Side chains of a minibinder for ferredoxin–NADP(+) reductase

The target is ferredoxin–NADP(+) reductase from the Bacteroidota/Chlorobiota group. Its site combines strands and loops, with arginines and lysines set among tyrosines and smaller residues.

Target sequence: MPNLNPERYLRLTLTRRELFTDDVGVLHVEADEPISFTPGQYATLGLAEDDQPRPLLRPYSVIGTPGDTHLEFYLERVDDGQLTSRLWTLQPGATLWMRRKIVGRFVLDTDVQHHVMAATVTGVGPYLSILRTWLDTPTSERRNDRFLLIHGGSYADELGRYRREMAEYATEHNAITYVPTVSRPHEDPSWMGERGRVEDVLRKHWDASGFPLRNTALYTCGHPQMIDKAQGIGARAGLPDDRIHEEKYFVERHTSA

Starting binder, 80 residues: MDRLSEKEMDKMSEEFFETKIKPYLEERGVKNAEDIRDEQILASEDMADALVENEIPEGVKKEFKEFFDSYLDGRFRNYS

In silico complex, binder last:
Amino acid sequence: MPNLNPERYLRLTLTRRELFTDDVGVLHVEADEPISFTPGQYATLGLAEDDQPRPLLRPYSVIGTPGDTHLEFYLERVDDGQLTSRLWTLQPGATLWMRRKIVGRFVLDTDVQHHVMAATVTGVGPYLSILRTWLDTPTSERRNDRFLLIHGGSYADELGRYRREMAEYATEHNAITYVPTVSRPHEDPSWMGERGRVEDVLRKHWDASGFPLRNTALYTCGHPQMIDKAQGIGARAGLPDDRIHEEKYFVERHTSA
Amino acid sequence: MDRLSEKEMDKMSEEFFETKIKPYLEERGVKNAEDIRDEQILASEDMADALVENEIPEGVKKEFKEFFDSYLDGRFRNYS
Repeated sequence: MPNLNPERYLRLTLTRRELFTDDVGVLHVEADEPISFTPGQYATLGLAEDDQPRPLLRPYSVIGTPGDTHLEFYLERVDDGQLTSRLWTLQPGATLWMRRKIVGRFVLDTDVQHHVMAATVTGVGPYLSILRTWLDTPTSERRNDRFLLIHGGSYADELGRYRREMAEYATEHNAITYVPTVSRPHEDPSWMGERGRVEDVLRKHWDASGFPLRNTALYTCGHPQMIDKAQGIGARAGLPDDRIHEEKYFVERHTSA
Repeated sequence: MDRLSEKEMDKMSEEFFETKIKPYLEERGVKNAEDIRDEQILASEDMADALVENEIPEGVKKEFKEFFDSYLDGRFRNYS
């Protein structure tokens, strides 16, 4: 097993591979030390091979609470993908490597108190970290935030355990509203919830929330088409550009200028 | 000034990148994101840490460093 420079890389141990579907699942990993990050950030992680000069690493949103040793990574298997196809073959006890620098600016906008969070499938990852951390904060220290989460997939199974986790948060906390939505309900006959793509139902639930425009931010993470359409909805609603946030895992990122 | 605005941090980050990090990468023949090797990323991050330490006022170093680290990752992934 290769040993990477510990000043640059952390060793992670895979403890569980939790599959929601054949191609969508969660890697549960344990670090040898507490992990510092801001909820919403992503880590660059993957595999090292004995006969390769460099590790094969990709960015994934960190799902967890800052200071914990347990992290989750919610991902989709990509056919012929160099990394995800190999991740899908791992067994518990396998070693993964993560760069020590955890980065990203897709974090909670603390200049507002109302947060409209749109995601497709794995795009919910940043929001899970934000909510877990918010809930882990003692009530006397907790920000007075309100959250509307709209979480879409083609099928309910793709949302997996995170749908149940988010639904529980919404049941237990008035500050949190969670709307899972399935875009192919005819192919998922047991589904009794919201129907449609995230961008198709976003405006309805945003209007129902009553969130004041001047104290609201929109967050979009996931499929590029959803991001583009949801951001258009936010802009037409009158949100300033600096209150509309995006994170695209699967496309090039450019800094705003 | 007790804090830096996002626009100020973006402008400072662009100036550091364009004057220090991009020339370093160009000297080594990097033309797009796929050309950047891990050692070049690590060296660029060391240069960024040194620039923050030497050129950013103490009261805003932590905030700017966090911003700049994220800025650099975006520039490396989208390099062209």

Every structure and effect on binding here comes from computation rather than experiment. Each step changes binder residues in the baseline, the best design so far, and only an improvement is carried forward.

Problem 1. Does changing glutamate 45 to methionine and asparagine 78 to arginine weaken or strengthen the predicted association?

Solution. It weakens it greatly. Glu45 in helix 2 forms a salt bridge with target Arg99, which methionine cannot do, while Asn78 in helix 3 has no stable partner. The variant cannot be placed reliably, so the cause is uncertain.

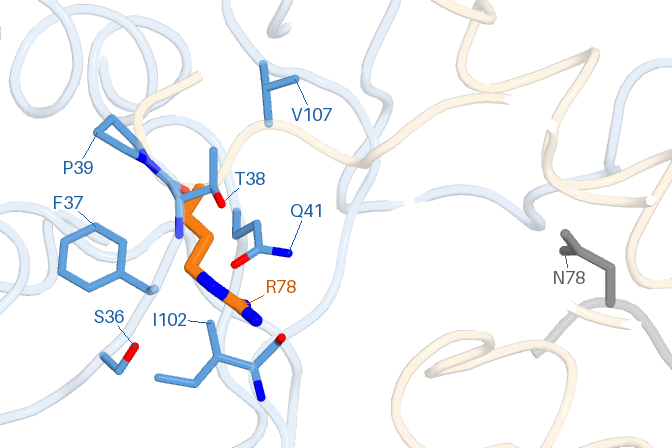
Asparagine 78 to arginine, overlaid on the baseline pose near target Thr38 and Gln41, with the old side chain gray, the new orange and the target blue. Only one of the repeated predictions is pictured each time, with dashes for its possible hydrogen bonds; the text follows the consensus of the predictions, so the two can differ.

Problem 2. Would leucine 42 to phenylalanine be a step backward?

Solution. No, it is a large predicted step forward, and becomes the baseline. Leucine in helix 2 rests against target Arg8, whereas phenylalanine also reaches target Tyr9, suggesting that a flat ring suits this patch. The binder shifts: Asp38 replaces Glu45 as the salt-bridge partner of target Arg99, and binder Arg77 hydrogen-bonds to target Thr44 while nearing the like-charged Arg99.

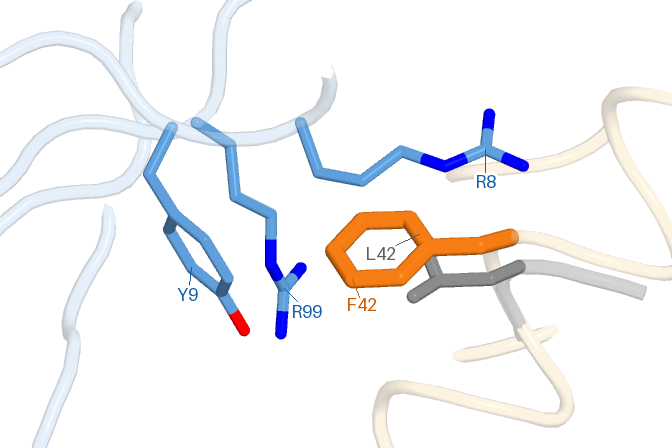
Leucine 42 to phenylalanine, beside target Arg8, Tyr9 and Arg99.

Problem 3. Should arginine 3 to tyrosine with aspartate 73 to phenylalanine be considered a downgrade?

Solution. Yes, a severe predicted downgrade, with no dependable pose. In the baseline, loop residue Arg3 pairs with target Asp111, and Asp73 in helix 3 hydrogen-bonds to target Tyr42. Losing either could matter.

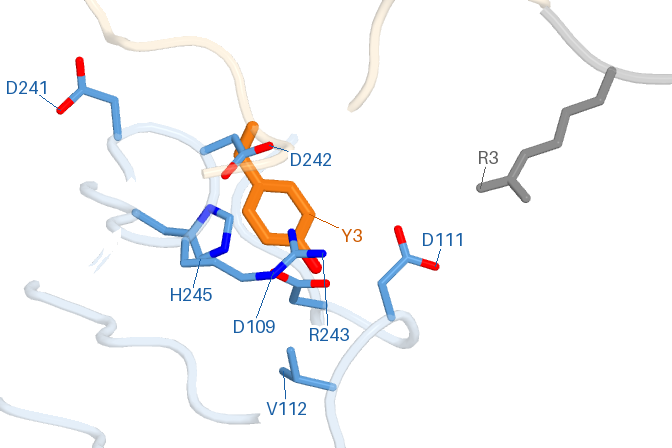
Arginine 3 to tyrosine, overlaid on the baseline pose near target Asp109 and Asp111.

Problem 4. Classify the effect on binding of glutamate 6 to arginine, arginine 37 to valine and phenylalanine 42 to valine.

Solution. Predicted binding is sharply decreased, and placement is uncertain. Valine 37 removes a like charge near target Arg54. However, reversing Glu6 in helix 1 may repel its partner, target Arg105, and position 42 gives up its ring.

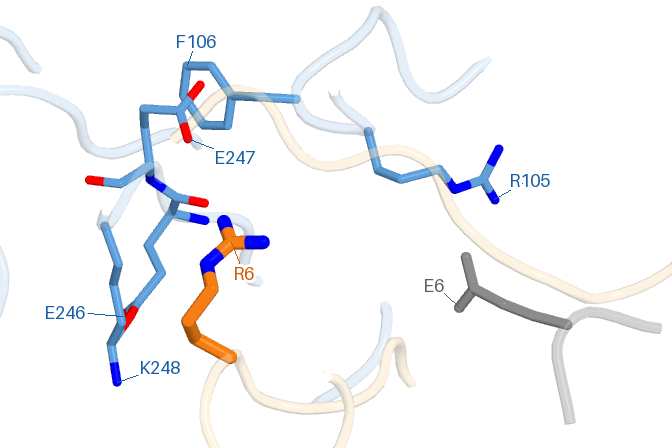
Glutamate 6 to arginine, overlaid on the baseline pose near target Arg105.

Problem 5. Describe the predicted affinity after changing aspartate 49 to glutamate, serine 70 to threonine and phenylalanine 76 to leucine.

Solution. It falls steeply. Asp49 in helix 2 pairs with target Lys101. In helix 3, Ser70 hydrogen-bonds to the backbone of target Gly104, and Phe76 has no lasting target contact. Without a trustworthy pose, the contacts cannot explain why such mild changes cost so much.

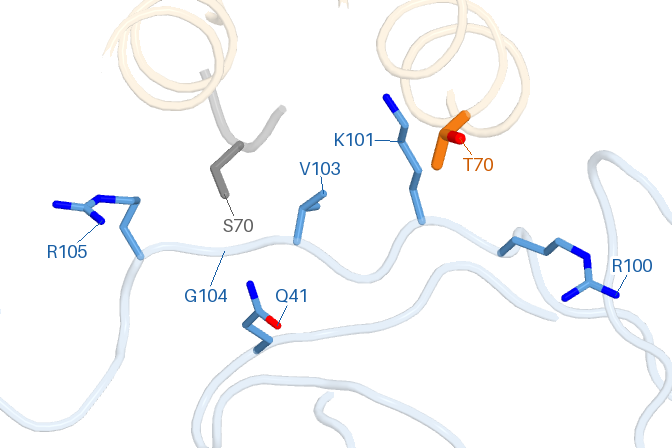
Serine 70 to threonine, overlaid on the baseline pose near target Gly104 and Arg105.

Problem 6. What is the binding outcome of phenylalanine 67 to tryptophan?

Solution. No meaningful shift is predicted, so Phe67 stays. Either ring on helix 3 lies against target Arg105, and the larger one finds no new partner.

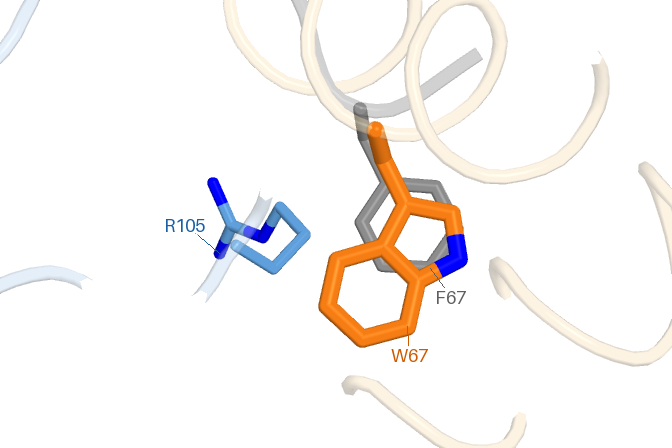
Phenylalanine 67 to tryptophan, beside target Arg105.

Problem 7. Does glutamate 66 to methionine with serine 70 to threonine weaken or strengthen the association?

Solution. It strengthens the modelled association, and both helix 3 changes are kept. Glu66 has no steady partner, but the flexible, nonpolar Met66 meets target Thr38. Thr70 preserves serine's backbone hydrogen bond and its packing against target Gly104 and Arg105. The backbone of binder Ile36 also gains a hydrogen bond to target Arg54. Neither change can be credited alone.

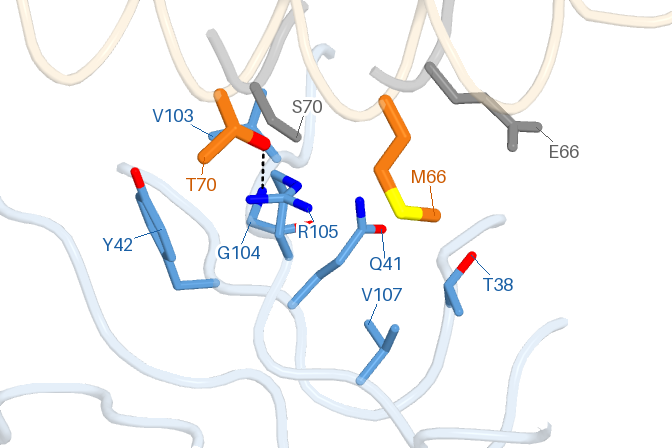
Glutamate 66 to methionine and serine 70 to threonine, beside target Thr38, Gly104 and Arg105.

Problem 8. Would phenylalanine 42 to tryptophan with aspartate 46 to tryptophan be a step backward?

Solution. Yes, predicted binding worsens greatly. Trp42 retains target Arg8 and Tyr9 and adds Asn5. One helical turn along, Trp46 only grazes target Arg8, where aspartate makes a salt bridge. Extra bulk seems a poor exchange for that charge pair.

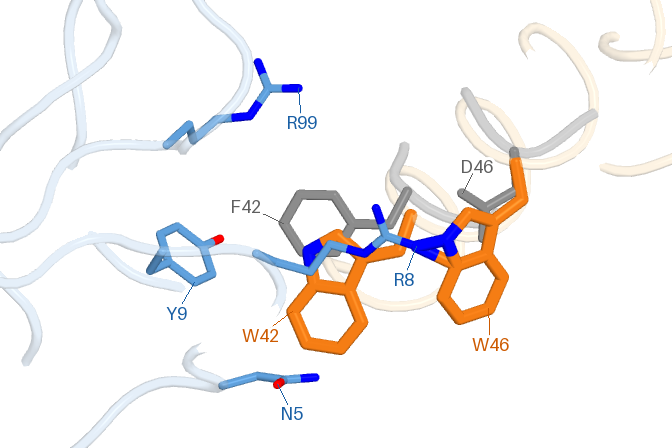
Phenylalanine 42 and aspartate 46, each to tryptophan, beside target Asn5, Arg8 and Tyr9.

Problem 9. Should aspartate 73 to leucine count as a downgrade?

Solution. Yes, a predicted downgrade. Leucine still contacts target Tyr42 and Val103 but cannot hydrogen-bond to the tyrosine, which probably contributes. Elsewhere, target Arg54 trades a hydrogen bond with the backbone of binder Glu34 for a salt bridge with binder Asp38, and Thr70 loses its packing against target Gly104.

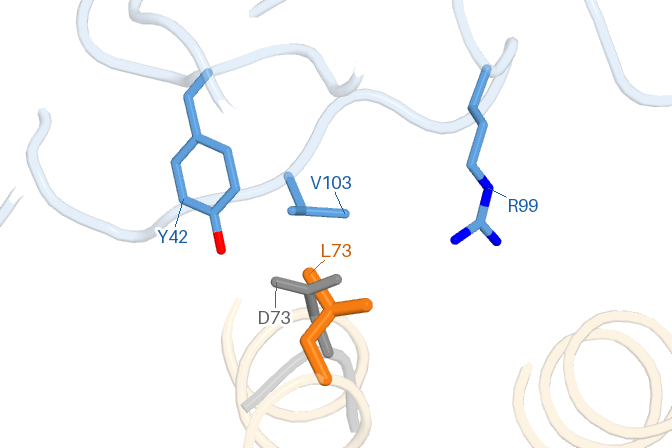
Aspartate 73 to leucine, beside target Tyr42 and Val103.

Problem 10. Classify the effect of aspartate 49 to glutamate, threonine 70 to methionine and aspartate 73 to isoleucine.

Solution. Predicted binding is essentially unchanged, and the baseline stands. Position 49 loses its salt bridge, positions 70 and 73 lose their hydrogen bonds, and Ile73 touches only target Val103. Met70, though, spreads across target Tyr42, Val103, Gly104 and Arg105, which may compensate.

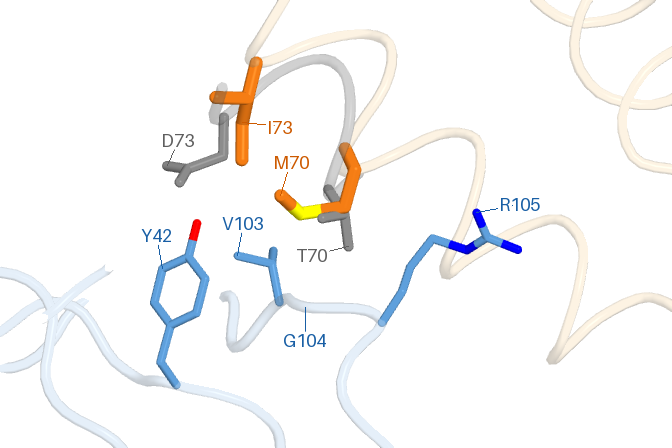
Threonine 70 to methionine and aspartate 73 to isoleucine, beside target Tyr42, Val103, Gly104 and Arg105.

Problem 11. How does predicted affinity respond to arginine 3 to methionine, glutamate 34 to phenylalanine and isoleucine 41 to arginine?

Solution. It falls sharply, and no clear pose emerges. Methionine cannot keep the salt bridge to target Asp111, and Arg41 may repel target Arg99, which isoleucine merely brushes. Loop residue Glu34 reaches target Arg54 through its backbone, so that change is harder to interpret.

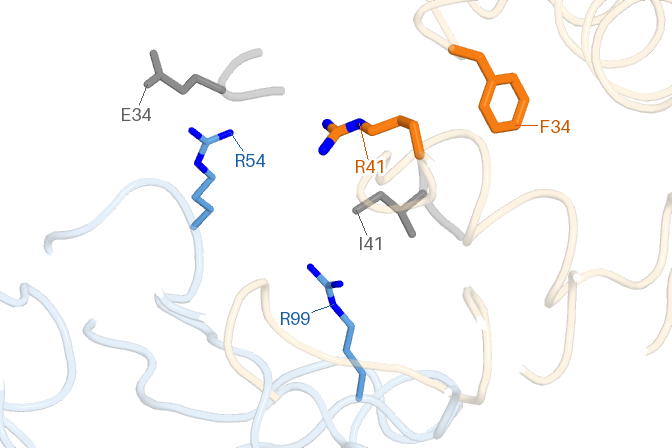
Isoleucine 41 to arginine and glutamate 34 to phenylalanine, overlaid on the baseline pose near target Arg54 and Arg99.

Problem 12. What is the outcome of threonine 70 to tyrosine with arginine 77 to glutamate?

Solution. A large reduction in predicted binding, with the pose unresolved. Rigid tyrosine may crowd the target's Gly104 loop where flexible methionine fits. Glutamate may forfeit the helix 3 contacts of Arg77 with target Thr44 and Pro59.

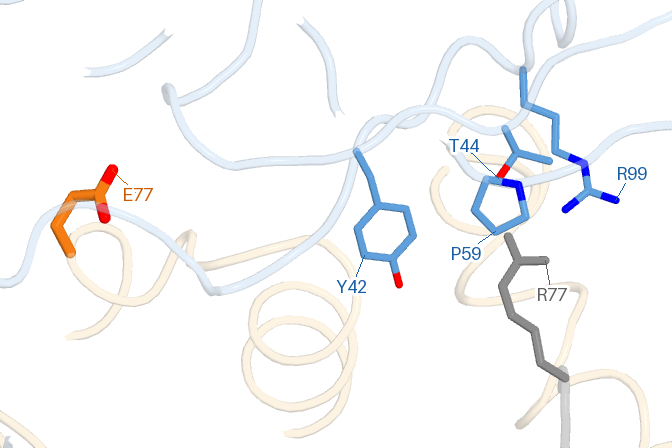
Arginine 77 to glutamate, overlaid on the baseline pose near target Thr44, Pro59 and Arg99.

Problem 13. Does glutamate 6 to alanine with methionine 66 to tyrosine weaken or strengthen the association?

Solution. It greatly weakens the computed association. Alanine cannot pair with target Arg105, and tyrosine may fit target Thr38 less well than methionine does, though there is no reliable pose to confirm this.

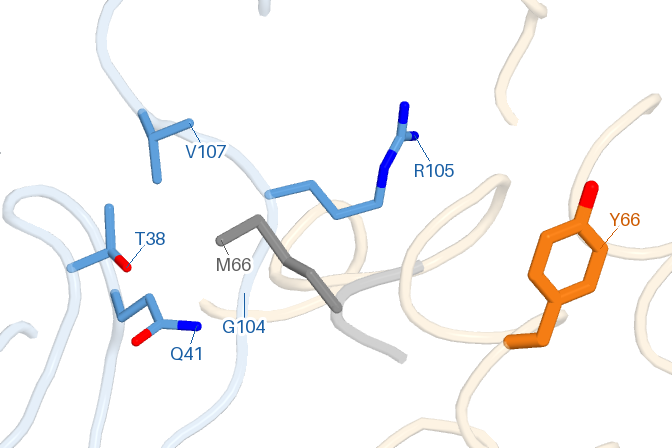
Methionine 66 to tyrosine, overlaid on the baseline pose near target Thr38 and Val107.

Problem 14. Would isoleucine 41 to tryptophan, aspartate 69 to glutamine and aspartate 73 to leucine set the binder back?

Solution. Yes, predicted binding is far worse. Trp41 still only skims target Arg99. Helix 3 appears to loosen: position 69 loses its salt bridge to target Lys101, Thr70 lets go of target Gly104, and Leu73 scarcely reaches target Tyr42 and Val103.

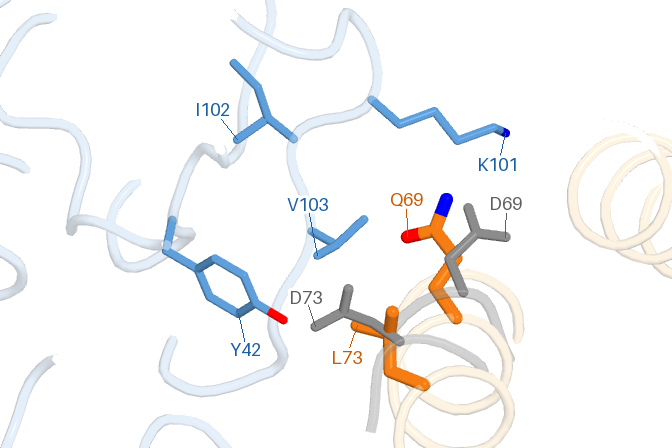
Aspartate 73 to leucine and aspartate 69 to glutamine, beside target Tyr42, Lys101 and Val103.

Problem 15. Is the combination of glutamate 45 to tyrosine, threonine 70 to lysine and aspartate 73 to isoleucine a downgrade?

Solution. Yes, a major predicted downgrade, lacking a credible pose. It removes acids beside target Lys101 and Tyr42 and adds a positive charge near target Arg105, plausibly a poor match for this basic surface.

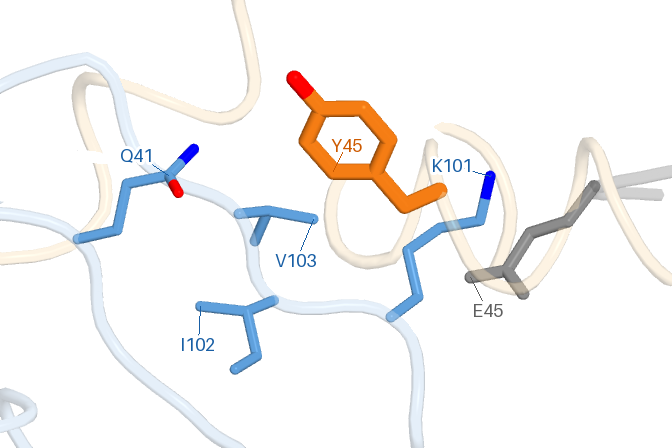
Glutamate 45 to tyrosine, overlaid on the baseline pose near target Lys101.

Problem 16. Classify the effect of alanine 43 to aspartate, glutamate 45 to aspartate and glutamate 55 to lysine.

Solution. Predicted binding is greatly decreased, and placement is doubtful. Of these helix 2 residues, only Glu45 has a steady partner, target Lys101, so contacts explain little. Aspartate is a poor helix former and may unsettle the fold.

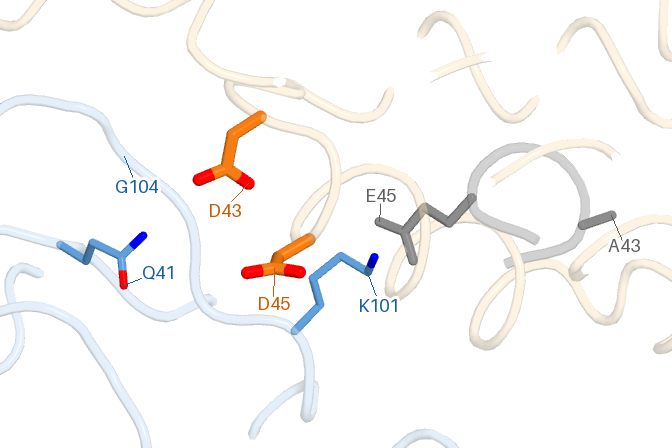
Glutamate 45 and alanine 43, each to aspartate, overlaid on the baseline pose near target Gln41 and Lys101.

Problem 17. Describe the predicted affinity after changing arginine 37 to threonine, isoleucine 41 to histidine and leucine 51 to tyrosine.

Solution. It rises, and all three changes enter the baseline. His41 in helix 2 settles against target Arg99, which isoleucine hardly reaches. Loop position 37 still just brushes target Arg54 but sheds its like charge, while position 51 has no steady target contact either way. Their separate contributions are unknown.

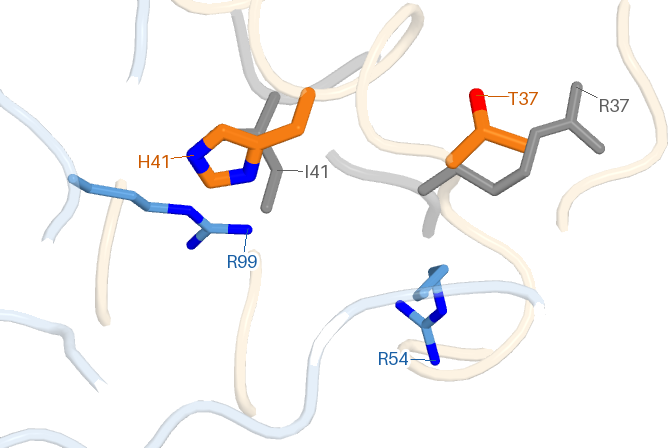
Isoleucine 41 to histidine and arginine 37 to threonine, beside target Arg54 and Arg99.

Problem 18. What is the binding outcome of serine 5 to threonine?

Solution. No meaningful shift is expected, and serine stays. Neither side chain at this loop position holds a contact with the target.

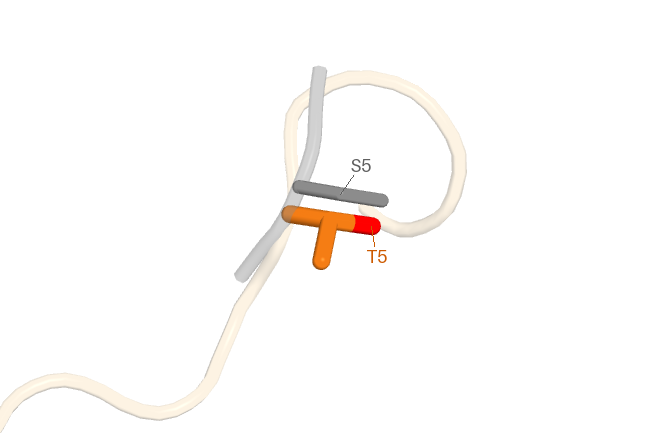
Serine 5 to threonine, with no target residue near enough to draw.

The best design, predicted to bind far better than the start, carries Thr37, His41, Phe42, Tyr51, Met66 and Thr70, and its interface is modelled with confidence.

Final sequence: MDRLSEKEMDKMSEEFFETKIKPYLEERGVKNAEDITDEQHFASEDMADAYVENEIPEGVKKEFKMFFDTYLDGRFRNYS

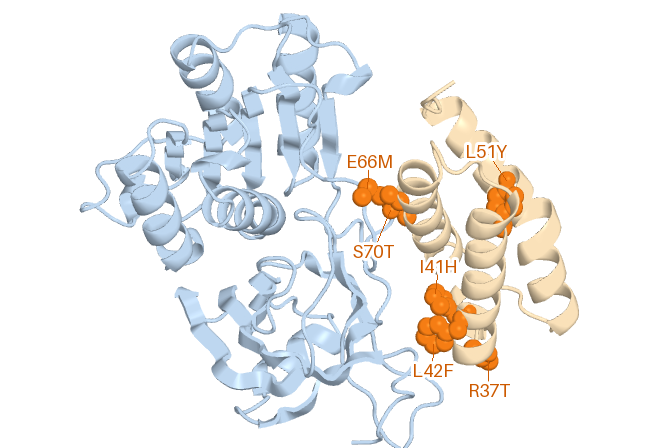
The final complex, with the target pale blue, the binder pale orange and side chains that differ from the start as orange spheres.

The predictions favor a binder that meets this target's positive charges with acids: Glu6 for target Arg105, Asp38 for target Arg99, Asp46 for target Arg8, and Asp49 and Asp69 for target Lys101. Binder arginines have a place at 3, facing target Asp111, and at 77, facing target Thr44.

For packing, they most clearly favor phenylalanine at 42, against target Arg8 and Tyr9. His41 and Met66 are supported only as parts of combined changes, and either tested ring serves at 67. Compact hydrogen-bonding side chains suit 70 and 73, although one combination with nonpolar residues at both holds level. The predictions generally disfavor removing paired acids, adding positive charge near the target's basic residues, and putting large rings in place of polar contacts, though most of that evidence comes from several changes made together.